Mutating a nanobody against arsenate reductase

The target was bacterial arsenate reductase: MNVTLWHNPGCGSSKNALDYLRDKGIEPTIYLYLKEKPDAAVLTQILTQLKAKPSDILRPKEKLGEDLGLYAEGVPEETILAAMAANAKLIQRPVAITDKGAVIARPKTKIDEIL

The starting nanobody, numbered sequentially rather than by an antibody scheme, was: QVQLQESGGGLVQPGGSLRLSCAASGFTSDNYTDNWVRQAPEKGLEWVSAIDDSTGRTYYKDSVKGRFTVSRDNAKNTLYLQMNSLKPEDAAQYYCAKVKISEDGYTVYRGQGTQVTVSS

Computed backbone of the complex, before any changes:
Amino acid sequence: MNVTLWHNPGCGSSKNALDYLRDKGIEPTIYLYLKEKPDAAVLTQILTQLKAKPSDILRPKEKLGEDLGLYAEGVPEETILAAMAANAKLIQRPVAITDKGAVIARPKTKIDEIL
Amino acid sequence: QVQLQESGGGLVQPGGSLRLSCAASGFTSDNYTDNWVRQAPEKGLEWVSAIDDSTGRTYYKDSVKGRFTVSRDNAKNTLYLQMNSLKPEDAAQYYCAKVKISEDGYTVYRGQGTQVTVSS
């Protein structure tokens, strides 16, 4: 089983998703998105796999999103996409990806949908 | 101690140009993203543009693409926003915001802002 995990080692939910996969005997390919800094094209690709729009993967209720004005009403989706490409900390994690699709692993058991 | 000072705002006619500057002192060049945000009267903050310190990539909200150019002079530790073809909707207080990612989260540094007025 080939799983890619968009992972932040400093995030409890992200670590929980990694442990969940390992408990199932799956060693995922780790994508450290904060270091890799995915551009708009990479984000567009993952959004297609998630069947989601940029606002669906913007971390909610974060001080950074507030400080950059991303939660205001009427912010265009393309603006949110550009802001996330510019500031990878804004991107929701973890994301799990297989040949069957992608999910935000919140809760970690959502991974079962794509295994 | 870190500081940010915006300048270059002013009154301009529609279609005019302004160049905003943000002078930074006390910052390292490690893991920052430099952002421009703006706030019009009785409105919330609005993200405008960014430049990634490490990659040099630039990012824009759709409504300013092709009119605004963000750039950085590392020797002067200064962020710029060249604003061309200005419209009444661009009138706002403009702030530079320097975002540092840290182990425990992030820190946002923001200056006092500079006012852009577009009169028609």

All structures and binding effects here are model predictions, and experiments might show something different.

Round 1. Y106->V replaced a CDR3 tyrosine that lay against target K63 and L64 and hydrogen-bonded to their backbone. As modeled, it appeared to impair binding, so the starting design remained the current lead. Valine touched target L64 and K89 but made no hydrogen bonds. The lost contacts need not be the cause, since a branched, nonpolar side chain may itself have suited this spot poorly.

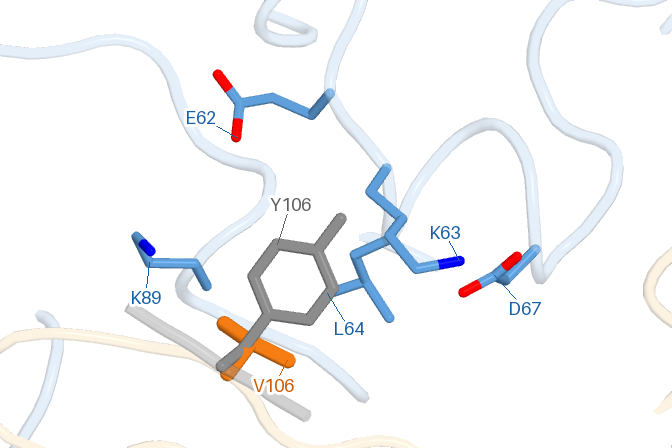
Y106->V near target K63, L64 and K89, with the old side chain gray, the new one orange and target residues blue. Throughout, dashed lines are the polar contacts of just the one model drawn; the description keeps to bonds found in a majority of the models.

Round 2. E103->Y changed a CDR3 glutamate that had no lasting contact with the target. In a word, the prediction was better, and the mutation was kept. The tyrosine rested on target P9 and L34, and its backbone hydrogen-bonded to target N8 and K89. That lysine also gained a bond from binder S102's backbone and contact with binder Y106, while binder R57 formed a salt bridge with target D39. Seating a ring on a nonpolar patch probably helped settle the loop.

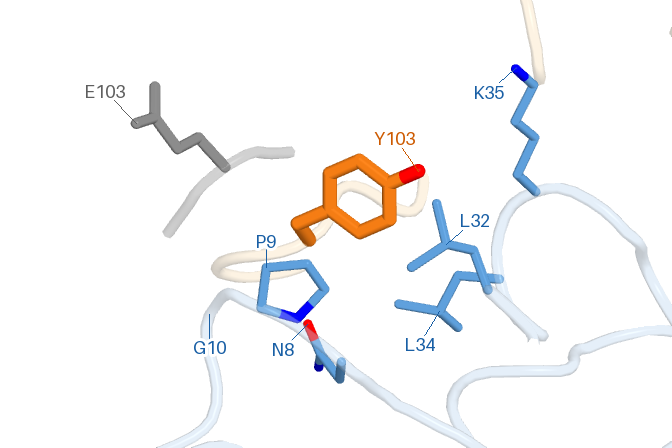
E103->Y near target N8, P9 and L34, with the old binder laid onto the new pose.

Round 3. S54->Y replaced a CDR2 serine that hydrogen-bonded to target K37. The variant's predicted grip was looser than the current lead's, so serine stayed. The tyrosine found no stable partner, and binder Y103 lost its contacts with target N8, L34 and K89. The added bulk may have shifted the nanobody enough to disturb CDR3.

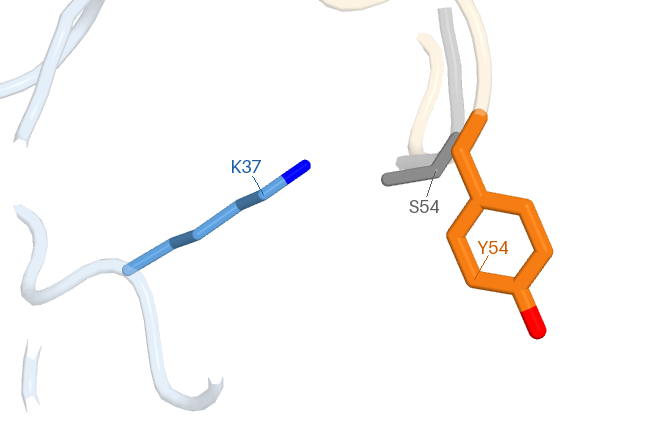
S54->Y beside target K37.

Round 4. T33->L altered a CDR1 threonine that touched target A86 and hydrogen-bonded to its backbone. In the model it appeared to impair binding severely, and it was dropped. Leucine lay against target N87 instead, while binder R57, S102 and Y103 lost their bonds to target D39, K89 and N8, respectively. A larger side chain with no hydroxyl probably could not sit as closely against the target backbone.

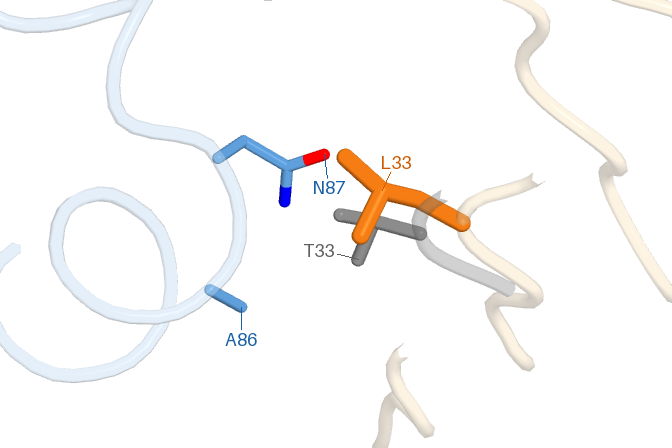
T33->L beside target A86 and N87.

Round 5. Y59->R exchanged a CDR2 tyrosine that covered target A85 and A86. The computed verdict was much worse, and the current lead stood. The variant could not be placed reliably on the target, so its contacts were unknown. Plausibly, these helical alanines suited a flat ring better than a flexible, charged chain.

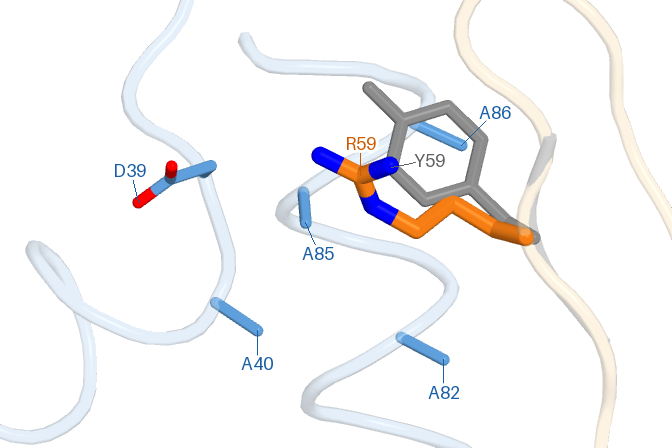
Y59->R near target A82, A85 and A86.

Round 6. D104->Y replaced a CDR3 aspartate that only grazed target K89. The modeled hold on the target was tighter than before, making this the current lead. The tyrosine settled against target G10, although the salt bridge from binder R57 to target D39 disappeared. Glycine leaves its backbone exposed, which may have given the ring a surface to lie on.

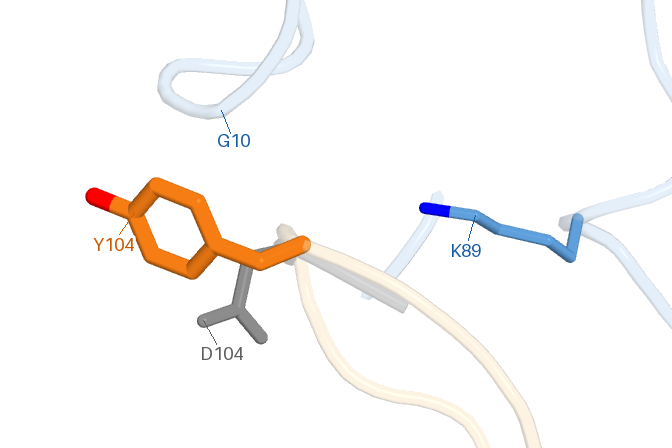
D104->Y beside target G10 and K89.

Round 7. D34->S and I101->E came together: D34 in CDR1 had no regular target partner, while I101 in CDR3 leaned on target K89. The pair appeared to enhance modeled binding, and both were carried forward. Binder S34 also stayed out of contact, but E101 touched target N87 and K89 and hydrogen-bonded to the backbone of target A88 and K89. Binder S54 and R57 lost their hydrogen bonds to target K37. A carboxylate is well suited to backbone amides, but the gain could not be assigned to either mutation alone.

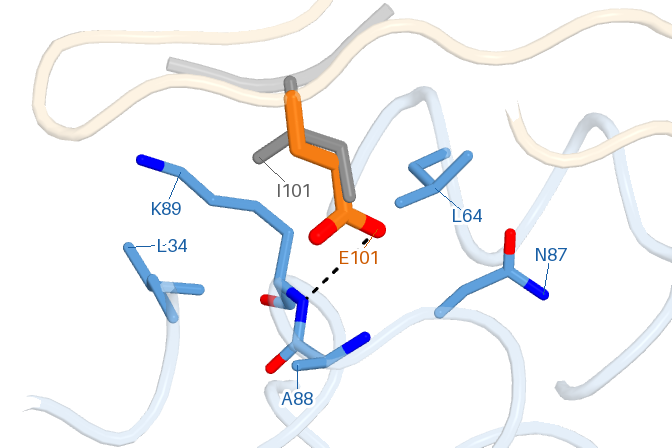
I101->E near target N87, A88 and K89.

Round 8. S29->D changed a CDR1 serine that made no persistent contact with the target. Summed up in a word, the prediction was neutral, and serine was retained. Aspartate found no partner either, so the position probably lay too far from the target for its charge to matter.

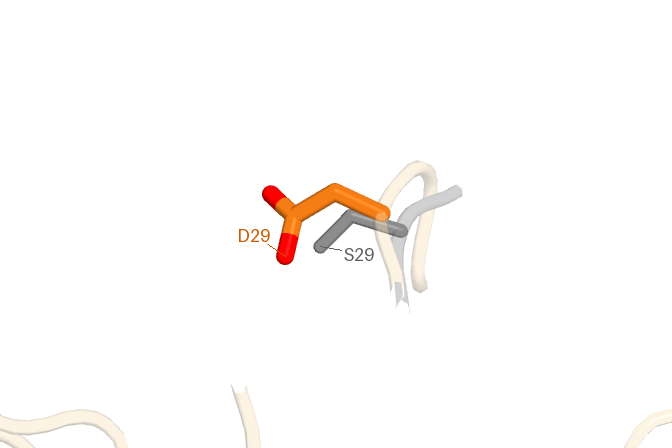
S29->D, with no target residue close enough to be drawn.

Round 9. E101->N and V108->R changed CDR3 together, where E101 had engaged target N87, A88 and K89 and V108 had rested on target D67. The predicted grip was far looser, and neither was kept. The model gave no dependable arrangement for the complex. Asparagine may have lacked glutamate's reach and charge, or arginine may have been too bulky, but the effects could not be separated.

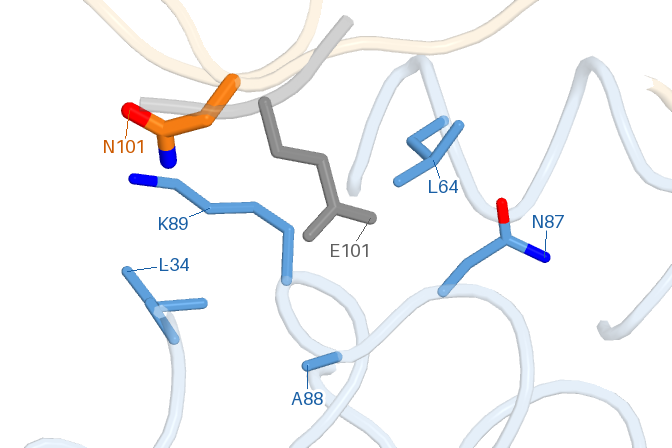
E101->N near target N87, A88 and K89, with the variant laid onto the earlier design's pose.

Round 10. N35->Y replaced a CDR1 asparagine that touched target L68 and hydrogen-bonded to target N87. When modeled, it appeared to weaken binding greatly, and it was discarded. No trustworthy binding position emerged. The ring was probably unable to reproduce the close polar fit of the smaller amide.

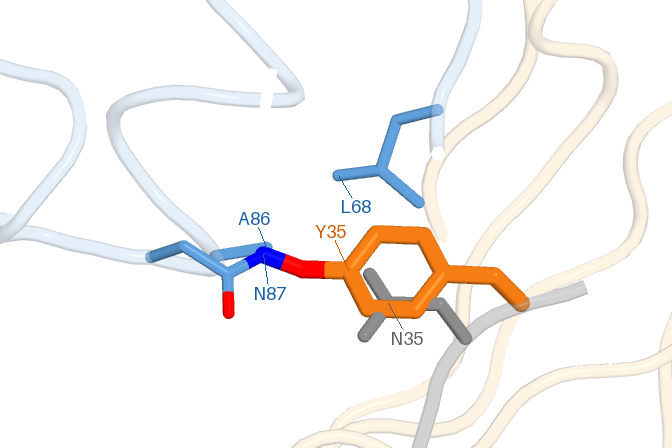
N35->Y near target L68, A86 and N87.

Round 11. N35->S put a smaller residue in place of the same asparagine, beside target L68 and N87. In short, the prediction was far worse, and asparagine stayed. The nanobody's placement was again uncertain. With both a larger and a smaller residue faring badly, the site seemed to need asparagine's particular length and hydrogen-bonding groups.

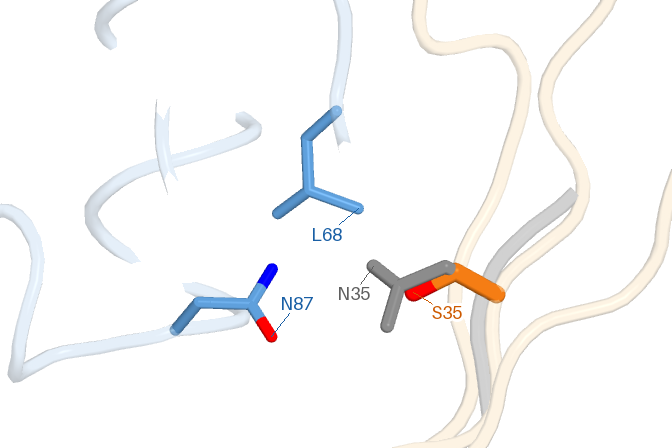
N35->S near target L68 and N87, with the variant laid onto the earlier design's pose.

Round 12. Y103->D removed the CDR3 tyrosine that lay on target P9 and L34 and bonded through its backbone to target N8 and K89. The computed grip was looser, so the current lead was unchanged. Aspartate merely brushed target N8. Binder T33 lost its packing against target A86, and binder E101 lost contacts with target N87 and A88. Like the original glutamate, this acid probably matched the nonpolar patch poorly.

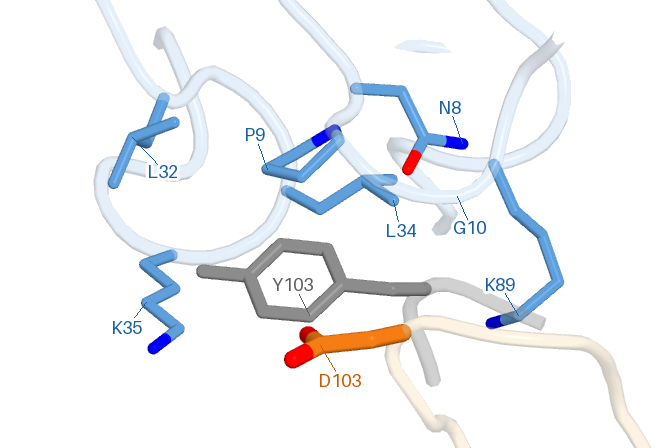
Y103->D near target N8, P9, L34 and K89.

Round 13. Y104->W enlarged the CDR3 ring that sat on target G10. It appeared to leave predicted binding about the same, and tyrosine was kept. Tryptophan covered the same glycine, suggesting that either flat ring served and extra area added little.

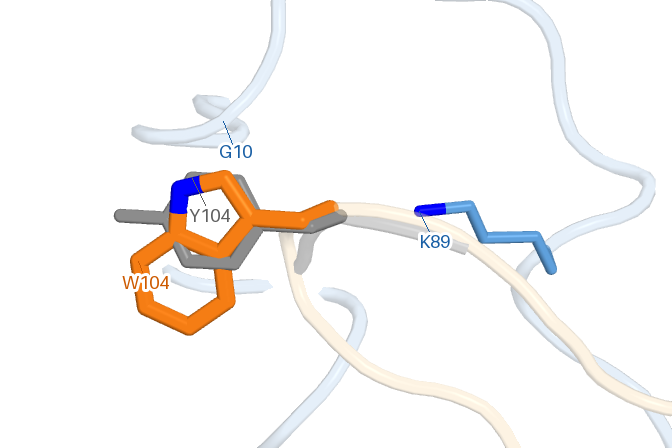
Y104->W beside target G10 and K89.

Round 14. E101->L replaced the CDR3 glutamate that touched target N87 and K89 and bonded to the backbone of target A88 and K89. The one-word prediction was worse, and glutamate stayed. Leucine kept only the contact with target K89, as the original isoleucine had, and binder Y106 lost a hydrogen bond to target E62. This single mutation suggested that glutamate's polar bonds offered something that nonpolar packing did not.

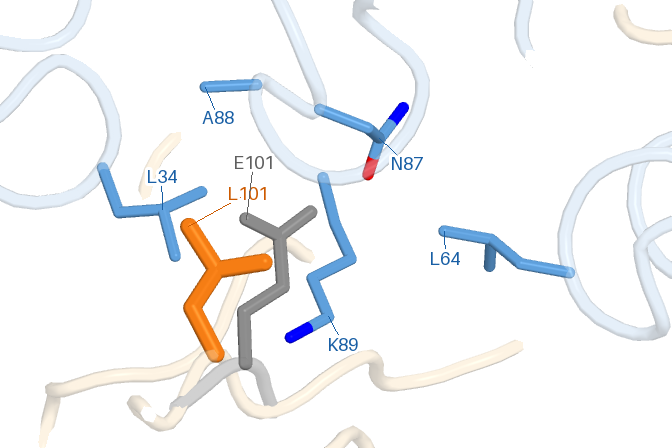
E101->L near target N87, A88 and K89.

Round 15. R57->K swapped a CDR2 arginine that by now only skimmed target K37. The expected grip was about as tight as before, so arginine remained. Lysine made similarly faint contact with target D39. Exchanging positive residues at such a loosely engaged position probably changed little.

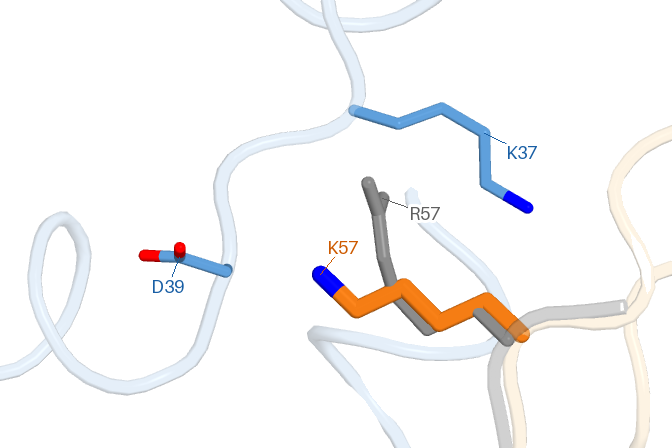
R57->K beside target K37 and D39.

Round 16. S102->E and Y104->L were combined in CDR3, where S102's backbone had hydrogen-bonded to target K89 and Y104 had covered target G10. Modeled together, they appeared to impair binding, and both were dropped. Glutamate had no lasting partner, and leucine scarcely reached target G10. Binder T33 also lost its hold on target A86, as did binder E101 on target N87. Either the new charge or the missing ring could have unsettled the loop.

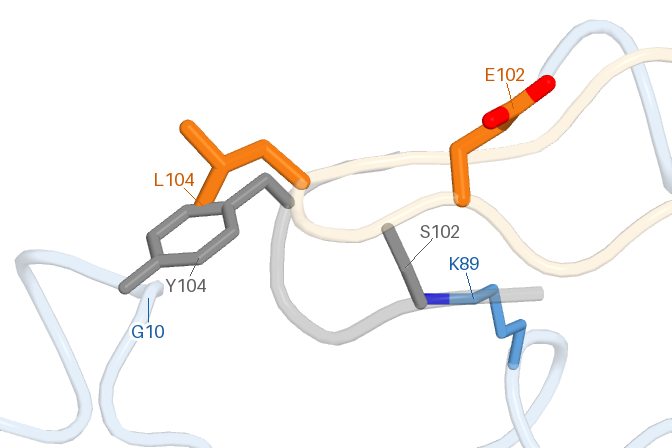
Y104->L and S102->E near target G10 and K89.

Round 17. Y106->S removed the CDR3 tyrosine that now touched target K63, L64 and K89 and hydrogen-bonded to target E62 and the backbone of K63 and L64. In a word, the computed result was neutral, and the current lead stood. Serine only grazed target L64 and K89, and binder Y103 lost its backbone bond to target K89. The contacts did not explain why serine was tolerated when valine, in an earlier design, was not.

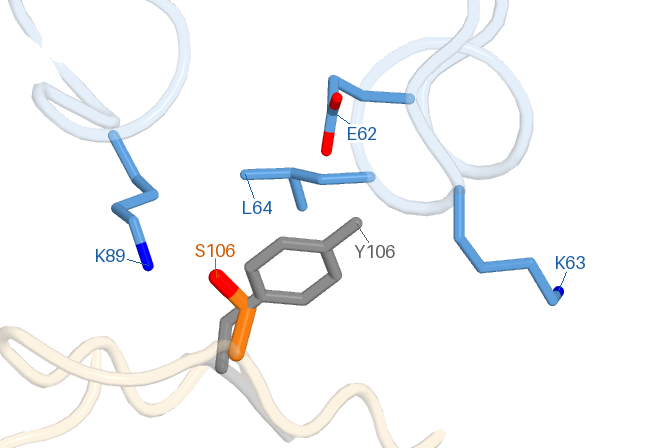
Y106->S near target E62, K63, L64 and K89.

The best design came from round 7, carried D34->S, I101->E, E103->Y and D104->Y, and had a confidently modeled interface. It was predicted to bind far better than the start, and its sequence was: QVQLQESGGGLVQPGGSLRLSCAASGFTSDNYTSNWVRQAPEKGLEWVSAIDDSTGRTYYKDSVKGRFTVSRDNAKNTLYLQMNSLKPEDAAQYYCAKVKESYYGYTVYRGQGTQVTVSS

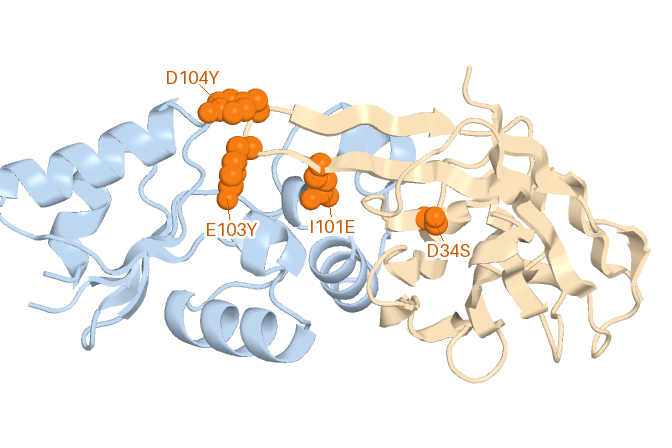
The whole final complex, with the target pale blue, the binder pale orange and side chains that differ from the start as orange spheres.

In the binder's CDR3, the predictions favored tyrosine at 103 over target P9 and L34, tyrosine or tryptophan at 104 against target G10, and glutamate at 101 reaching the backbone of target A88 and K89. They also favored keeping binder T33 and N35 as compact polar partners for target A86 and N87, binder Y59 as a ring over target A85 and A86, and a small serine at binder position 54. Framework W47 lay against target L68, T79, A82 and A83, but its importance was not tested.

The predictions disfavored acids at binder positions 103 and 104, leucine at 33 or 101, tyrosine at 54, arginine at 59, valine at 106, and either replacement tried at 35. The mutations at binder positions 29 and 57 made little difference, and neither did serine at 106, so even a residue rich in contacts was not necessarily essential to predicted binding.